# Binder design against an ASCH domain-containing protein

The target is an ASCH domain-containing protein from leotiomyceta.

Target sequence: MALGERPISSDAILPMQDPYMTQIINGRKNYEFRKYCLKPCVKRIWFCRTGPHSSITHVCETLPARTRNPGDLPLDEDGLGNVEFNNRHKDWEGYDFAYEMVTVFELRRPISLKEMKEKYGFKSAPRGLVYLPKSISNS

Starting binder: DDDDDDDEFYLELLKYIAKNKNVQVFRRGKVDEEVFEEFKEELREVMDSGDPSKLAEFLRDWAKNPKYRGIQLTFKFGQ

Computed backbone of the complex, before any changes:
Amino acid sequence: MALGERPISSDAILPMQDPYMTQIINGRKNYEFRKYCLKPCVKRIWFCRTGPHSSITHVCETLPARTRNPGDLPLDEDGLGNVEFNNRHKDWEGYDFAYEMVTVFELRRPISLKEMKEKYGFKSAPRGLVYLPKSISNS
Amino acid sequence: DDDDDDDEFYLELLKYIAKNKNVQVFRRGKVDEEVFEEFKEELREVMDSGDPSKLAEFLRDWAKNPKYRGIQLTFKFGQ
Repeated sequence: MALGERPISSDAILPMQDPYMTQIINGRKNYEFRKYCLKPCVKRIWFCRTGPHSSITHVCETLPARTRNPGDLPLDEDGLGNVEFNNRHKDWEGYDFAYEMVTVFELRRPISLKEMKEKYGFKSAPRGLVYLPKSISNS
Repeated sequence: DDDDDDDEFYLELLKYIAKNKNVQVFRRGKVDEEVFEEFKEELREVMDSGDPSKLAEFLRDWAKNPKYRGIQLTFKFGQ
């Protein structure tokens, strides 16, 4: 059963490598830059921290995308990458969507890759953003 | 319909966080000093309640409020 066959929940999973994950945790990175627009129902991103962690360690809440269309205000320049995004730096080419991360929650117990496969139906570690289906309510 | 009911999994996470009281509050950018102090006072009251549903509601309301743009919270466990 493919995860995309069911209604999409407010949660998505994104692989995140260090040092970017550390920068998110300590508040230095306050925007996540993407080349695509997330589905509007997504309010939270669960970070699957790459090796050696190989587990979901944090979840954050995001705001709707900021863009660089005519009339859009620039991002505040108080986070890593924000000036570069605003100035269309060559290394940000194609990164047209900026998602402010307003909360970061450390999980008390990380969700291991094994647990993701056994409990949530993943076939392999996420290689990119994965939308989670709505959970089945009480039956 | 249940479009906003995905909070089941999220609320379970918040149950542990509300009792932890280990939160770092980052003020970045142009948040007004009075606004930032108001935010911190409200957060303290919610955290002191120990009620994960109140925390979930506070965070949802806060995230939608552009008045608080530039505040970032990191909730941690342990020392």

Every structure and every change in binding described here comes from computation, not measurement.

## The binder's second strand and the loop at position 29

What do three binder edits, F to M at position 9, T to V at position 74 and G to D at position 78, do to predicted affinity? They raise it, and all three are carried forward.

In the first helix, M9 settles against target W46, which F9 only grazes. In the second strand, V74 gives up threonine's hydrogen bond to the backbone of target I25 but still packs against I25 and V104. Binder D78 finds no lasting partner, while binder Q72 moves its hydrogen bonding from the backbone of target I24 to that of K29 and M101. Better nonpolar packing may explain the gain, though no edit is isolated.

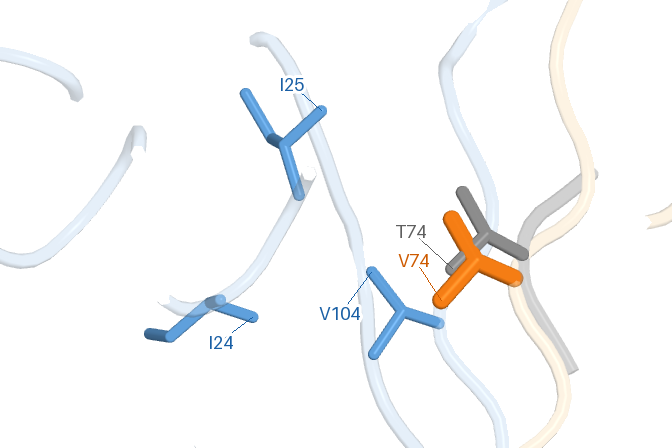
T to V at position 74, with the old side chain gray, the new one orange and target I24, I25 and V104 blue. Dashes in these pictures mark polar contacts in a single prediction; a bond that most other predictions lack is treated as absent in the text.

What does L to F at position 73 do to the modelled strength of the complex? It weakens it greatly, and L73 stays.

Binder L73 pairs its backbone with target V102 and V104 and rests its side chain on T103. With phenylalanine, no reliable bound arrangement emerges, so the ring may be too bulky for this strand pairing.

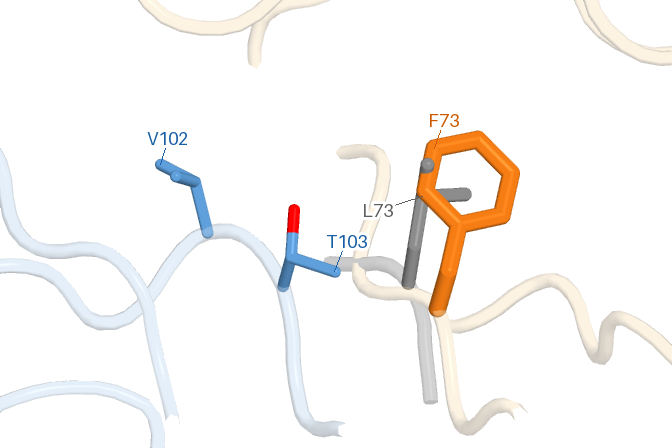
L to F at position 73, with target V102 and T103.

Would G to S at position 29 compromise the binder's predicted hold? Unlikely; the hold is expected to tighten, and S29 joins the best design so far.

This loop residue keeps its backbone hydrogen bond to target D78 and adds another through its hydroxyl, a plausible source of the gain. Binder M9 also picks up target I111.

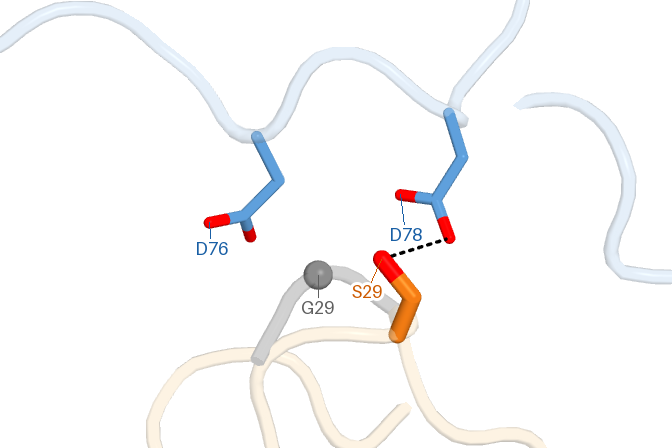
G to S at position 29, with target D76 and D78.

## The helices and their flanking residues

How does predicted binding shift with Y to M at position 10, K to S at position 30 and F to V at position 77? It shifts upward, and all three edits are kept.

Binder Y10 lies against target R44 and F105 and hydrogen-bonds to E61. Flexible M10 loses that bond but extends the packing to W46 and V59. In the loops, S30 replaces lysine's salt bridge to target D76 with a hydrogen bond, and V77 retains its contacts with target E106 and R108 while adding L107. Broader packing may outweigh the lost polar contacts, but the credit cannot be divided.

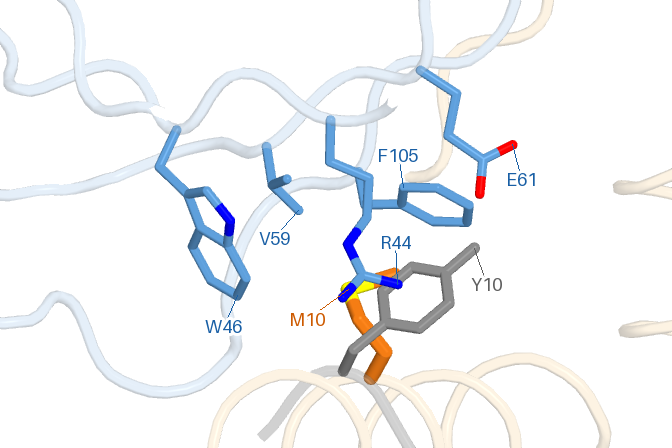
Y to M at position 10, with target R44, W46, V59, E61 and F105.

What do N to F at position 20, A to Y at position 63 and K to E at position 76 do to predicted affinity? They reduce it sharply, and none is kept.

In the third helix, Y63 adds target L63 to alanine's contact with V102. Binder F20 only brushes target F105, and binder E76, like the lysine before it, hardly engages the target. Binder D7 loses its salt bridge to target R44. A negative charge near target E106 may be unwelcome, but the cause is unresolved.

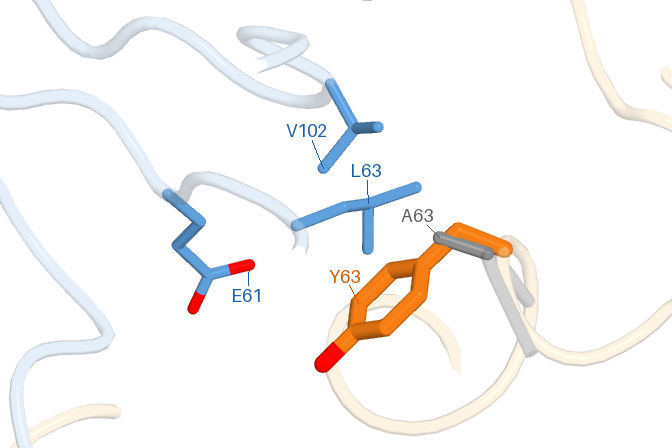
A to Y at position 63, with target E61, L63 and V102.

## The second strand and the tail

What does Q to M at position 72 do to the modelled strength of the complex? Nothing notable, so Q72 remains.

Glutamine hydrogen-bonds to the backbone of target K29 and M101 and lies against N30. Methionine loses those bonds, keeps N30 and adds packing on I24, which may compensate.

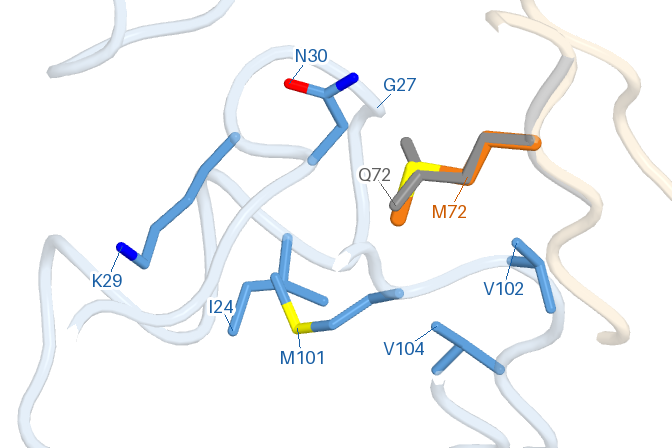
Q to M at position 72, with target residues including I24, K29, N30 and M101.

Would N to F at position 20, L to I at position 73 and K to E at position 76 compromise the predicted hold? Yes, they likely would, and they are dropped.

Binder I73 preserves the backbone pairing with target V102 and V104 but loses leucine's contact with T103, perhaps because it branches closer to the backbone. Binder F20 and E76 make only glancing contacts, and the bridge from binder D7 to target R44 disappears. Any of the three edits could contribute.

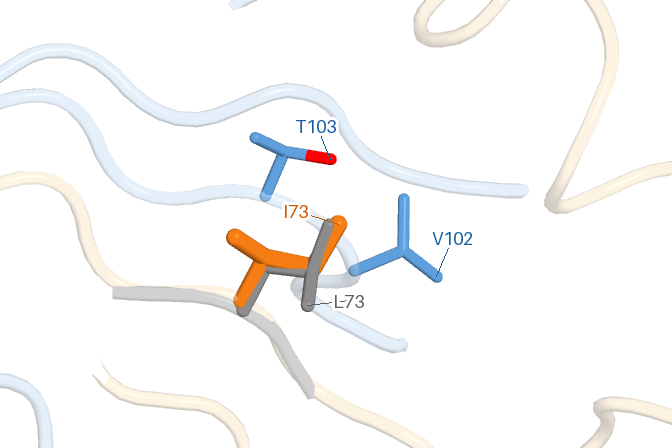
L to I at position 73, with target V102 and T103.

How does predicted binding shift with Q to L at position 79? It shifts downward, so Q79 stays.

Neither side chain at the binder's C-terminus touches the target consistently. Binder M9 and M10 lose target I111 and W46 respectively, but the contacts do not explain how the edit causes this.

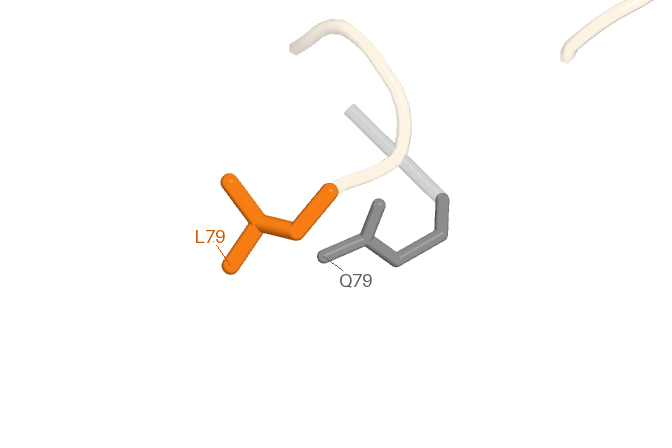
Q to L at position 79, with no target residue near enough to draw.

What does Q to R at position 72 do to predicted affinity? It reduces it sharply, and the edit is discarded.

Arginine forms a salt bridge with target D78 and bonds to the backbone of G27 instead of K29 and M101. Meanwhile, binder R28 loses its hydrogen bonds to target G27 and N30. Since methionine is tolerated, the likelier problem is a long, charged side chain disturbing its neighbour, rather than the loss of glutamine's bonds.

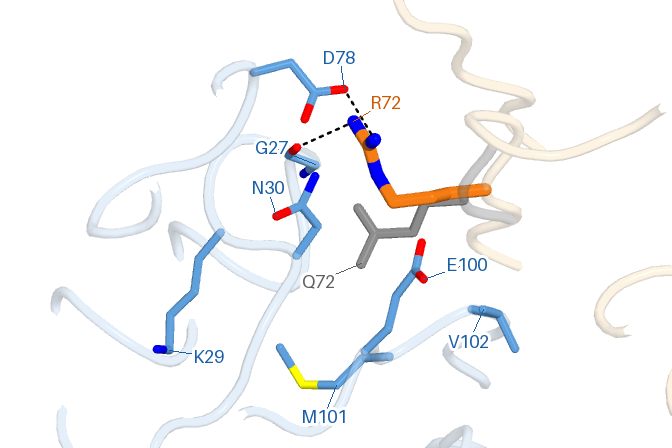
Q to R at position 72, with target residues including G27, K29, N30, D78 and M101.

## The first helix

What does N to F at position 20 do, alone, to the modelled strength of the complex? It weakens it, and N20 is retained.

Neither residue has a stable target partner, and binder D7 again loses target R44. The mechanism is unclear, but this edit may account for some of the loss in both earlier trials that include it.

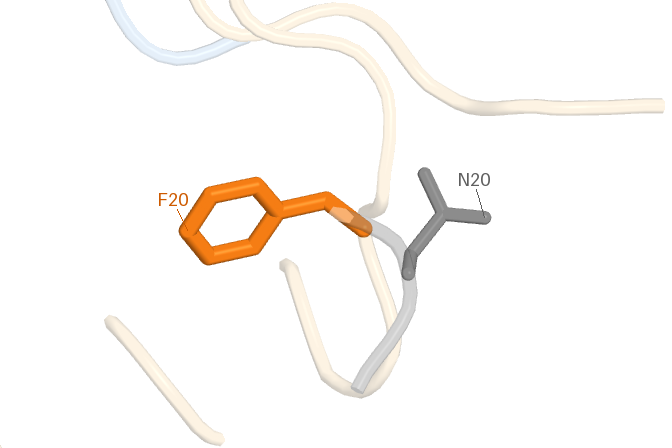
N to F at position 20, with no target residue near enough to draw.

Would E to P at position 8 compromise the predicted hold? Unlikely; it stays about the same, and the edit is not adopted.

Binder E8 makes no persistent contact, while proline touches target N138. Proline often disrupts helices but may be tolerated this near the start of one. Binder D6 loses its packing on target D11 here too, so that contact seems dispensable.

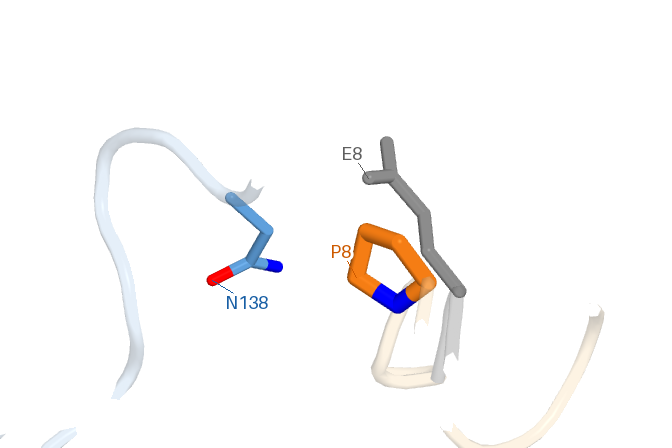
E to P at position 8, with target N138.

## The approach to the second strand

How does predicted binding shift with R to K at position 69? It hardly moves, so R69 stays.

Both loop residues form a salt bridge with target E100. Lysine gives up packing on target L63 and gains a hydrogen bond to Y31, while sitting near the like-charged R66. The shared salt bridge may be what matters.

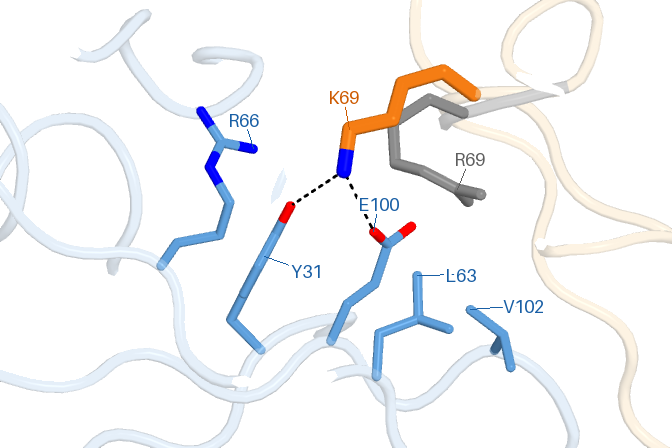
R to K at position 69, with target residues including Y31, L63, R66 and E100.

What do M to L at position 10, Q to N at position 72 and F to A at position 75 do to predicted affinity? They reduce it greatly, and all are set aside.

No dependable bound structure is found. Alanine removes the binder ring that lies on target T103 and F105, asparagine shortens the reach of position 72, and leucine reshapes a side chain that covers four target residues. Losing the ring is a reasonable suspect, but it is not tested alone.

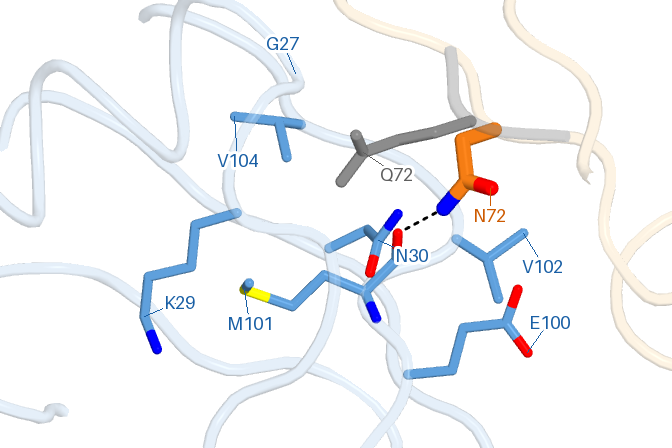
Q to N at position 72, with target residues including K29, N30 and M101.

What do R to H at position 69, G to H at position 70 and I to Y at position 71 do to the modelled strength of the complex? They weaken it greatly, and none is carried forward.

Binder H69 loses both the salt bridge to target E100 and the packing on L63. Binder H70 now leans on E100, while Y71, like isoleucine, only skims target V102. Histidine is mostly uncharged, so the missing bridge may matter, as may the loss of glycine's flexibility.

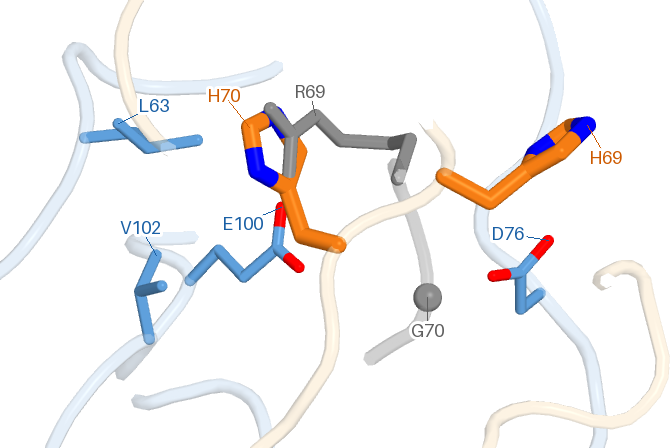
R to H at position 69 and G to H at position 70, with target L63, D76, E100 and V102.

## Polar contacts around the interface

Would D to E at position 6, M to Y at position 10 and Q to R at position 72 compromise the predicted hold? Yes, likely severely, and the best design so far is unchanged.

Binder E6 trades aspartate's contacts with target D11, W46, K119 and Y120 for a salt bridge to R44, which binder D7 loses. Binder Y10 regains target E61 but gives up W46 and V59. Binder R72 bonds to the backbone of target I24 and M101, and binder R28 again loses target G27. R72 alone produces a large drop, so the effect of the other two edits is uncertain.

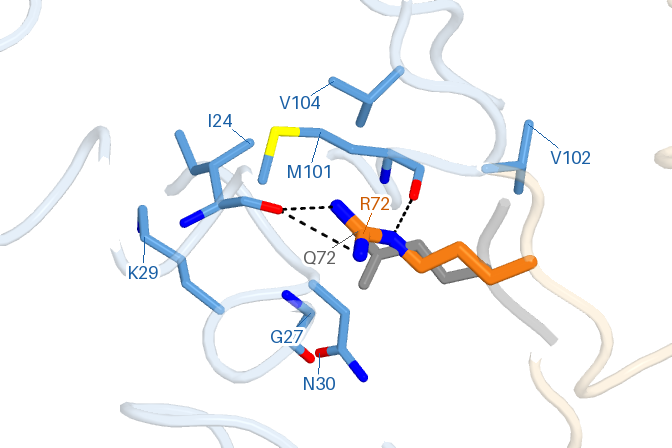
Q to R at position 72, with target residues including I24, G27, K29 and M101.

How does predicted binding shift with S to E at position 29? It shifts downward, and S29 is kept.

The backbone hydrogen bond to target D78 survives, but glutamate presses its own negative charge against that aspartate. Repulsion probably explains the loss, as uncharged glycine and serine both fare better.

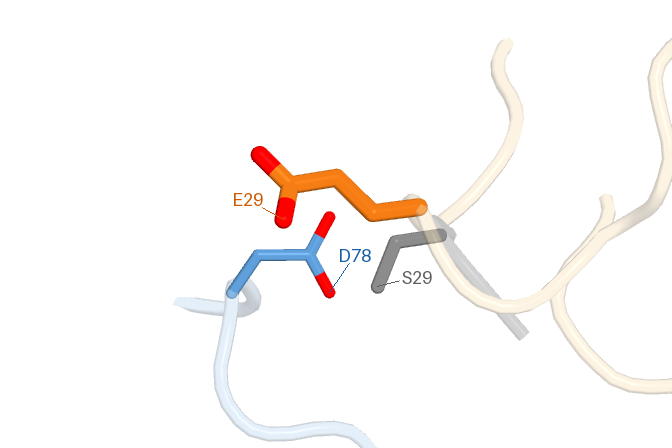
S to E at position 29, with target D78.

## The whole interface

The best design overall comes from the fourth trial and is predicted to bind far better than the start. It carries M9, M10, S29, S30, V74, V77 and D78.

Final binder: DDDDDDDEMMLELLKYIAKNKNVQVFRRSSVDEEVFEEFKEELREVMDSGDPSKLAEFLRDWAKNPKYRGIQLVFKVDQ

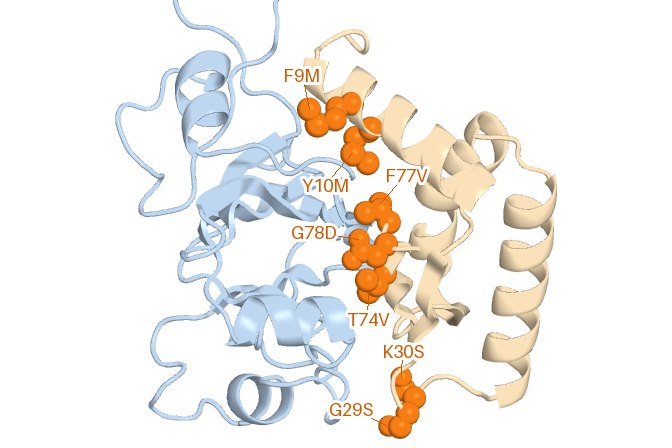
The final complex, with the target pale blue, the binder pale orange and side chains that differ from the start as orange spheres.

The predictions favor a binder strand whose backbone pairs with target V102, V104 and E106 through positions 73, 75 and 77, with nonpolar side chains such as L73, V74, F75 and V77. Beside it, binder M9 and M10 cover target W46, while M10, L13, L14, I17 and L59 gather around target F105. The methionines and valines arrive in grouped edits, so their individual value is uncertain.

Around this core, the favored designs have small hydroxyl side chains at positions 29 and 30, facing target D78 and D76, and arginine or lysine at 69, facing target E100. Position 72 accepts uncharged glutamine or methionine. Binder D6 and D7 supply negative charges for target K119 and R44.

The predictions argue against phenylalanine at 73, arginine at 72, glutamate at 29, and greasy replacements at 20 or 79, where they find no steady partner.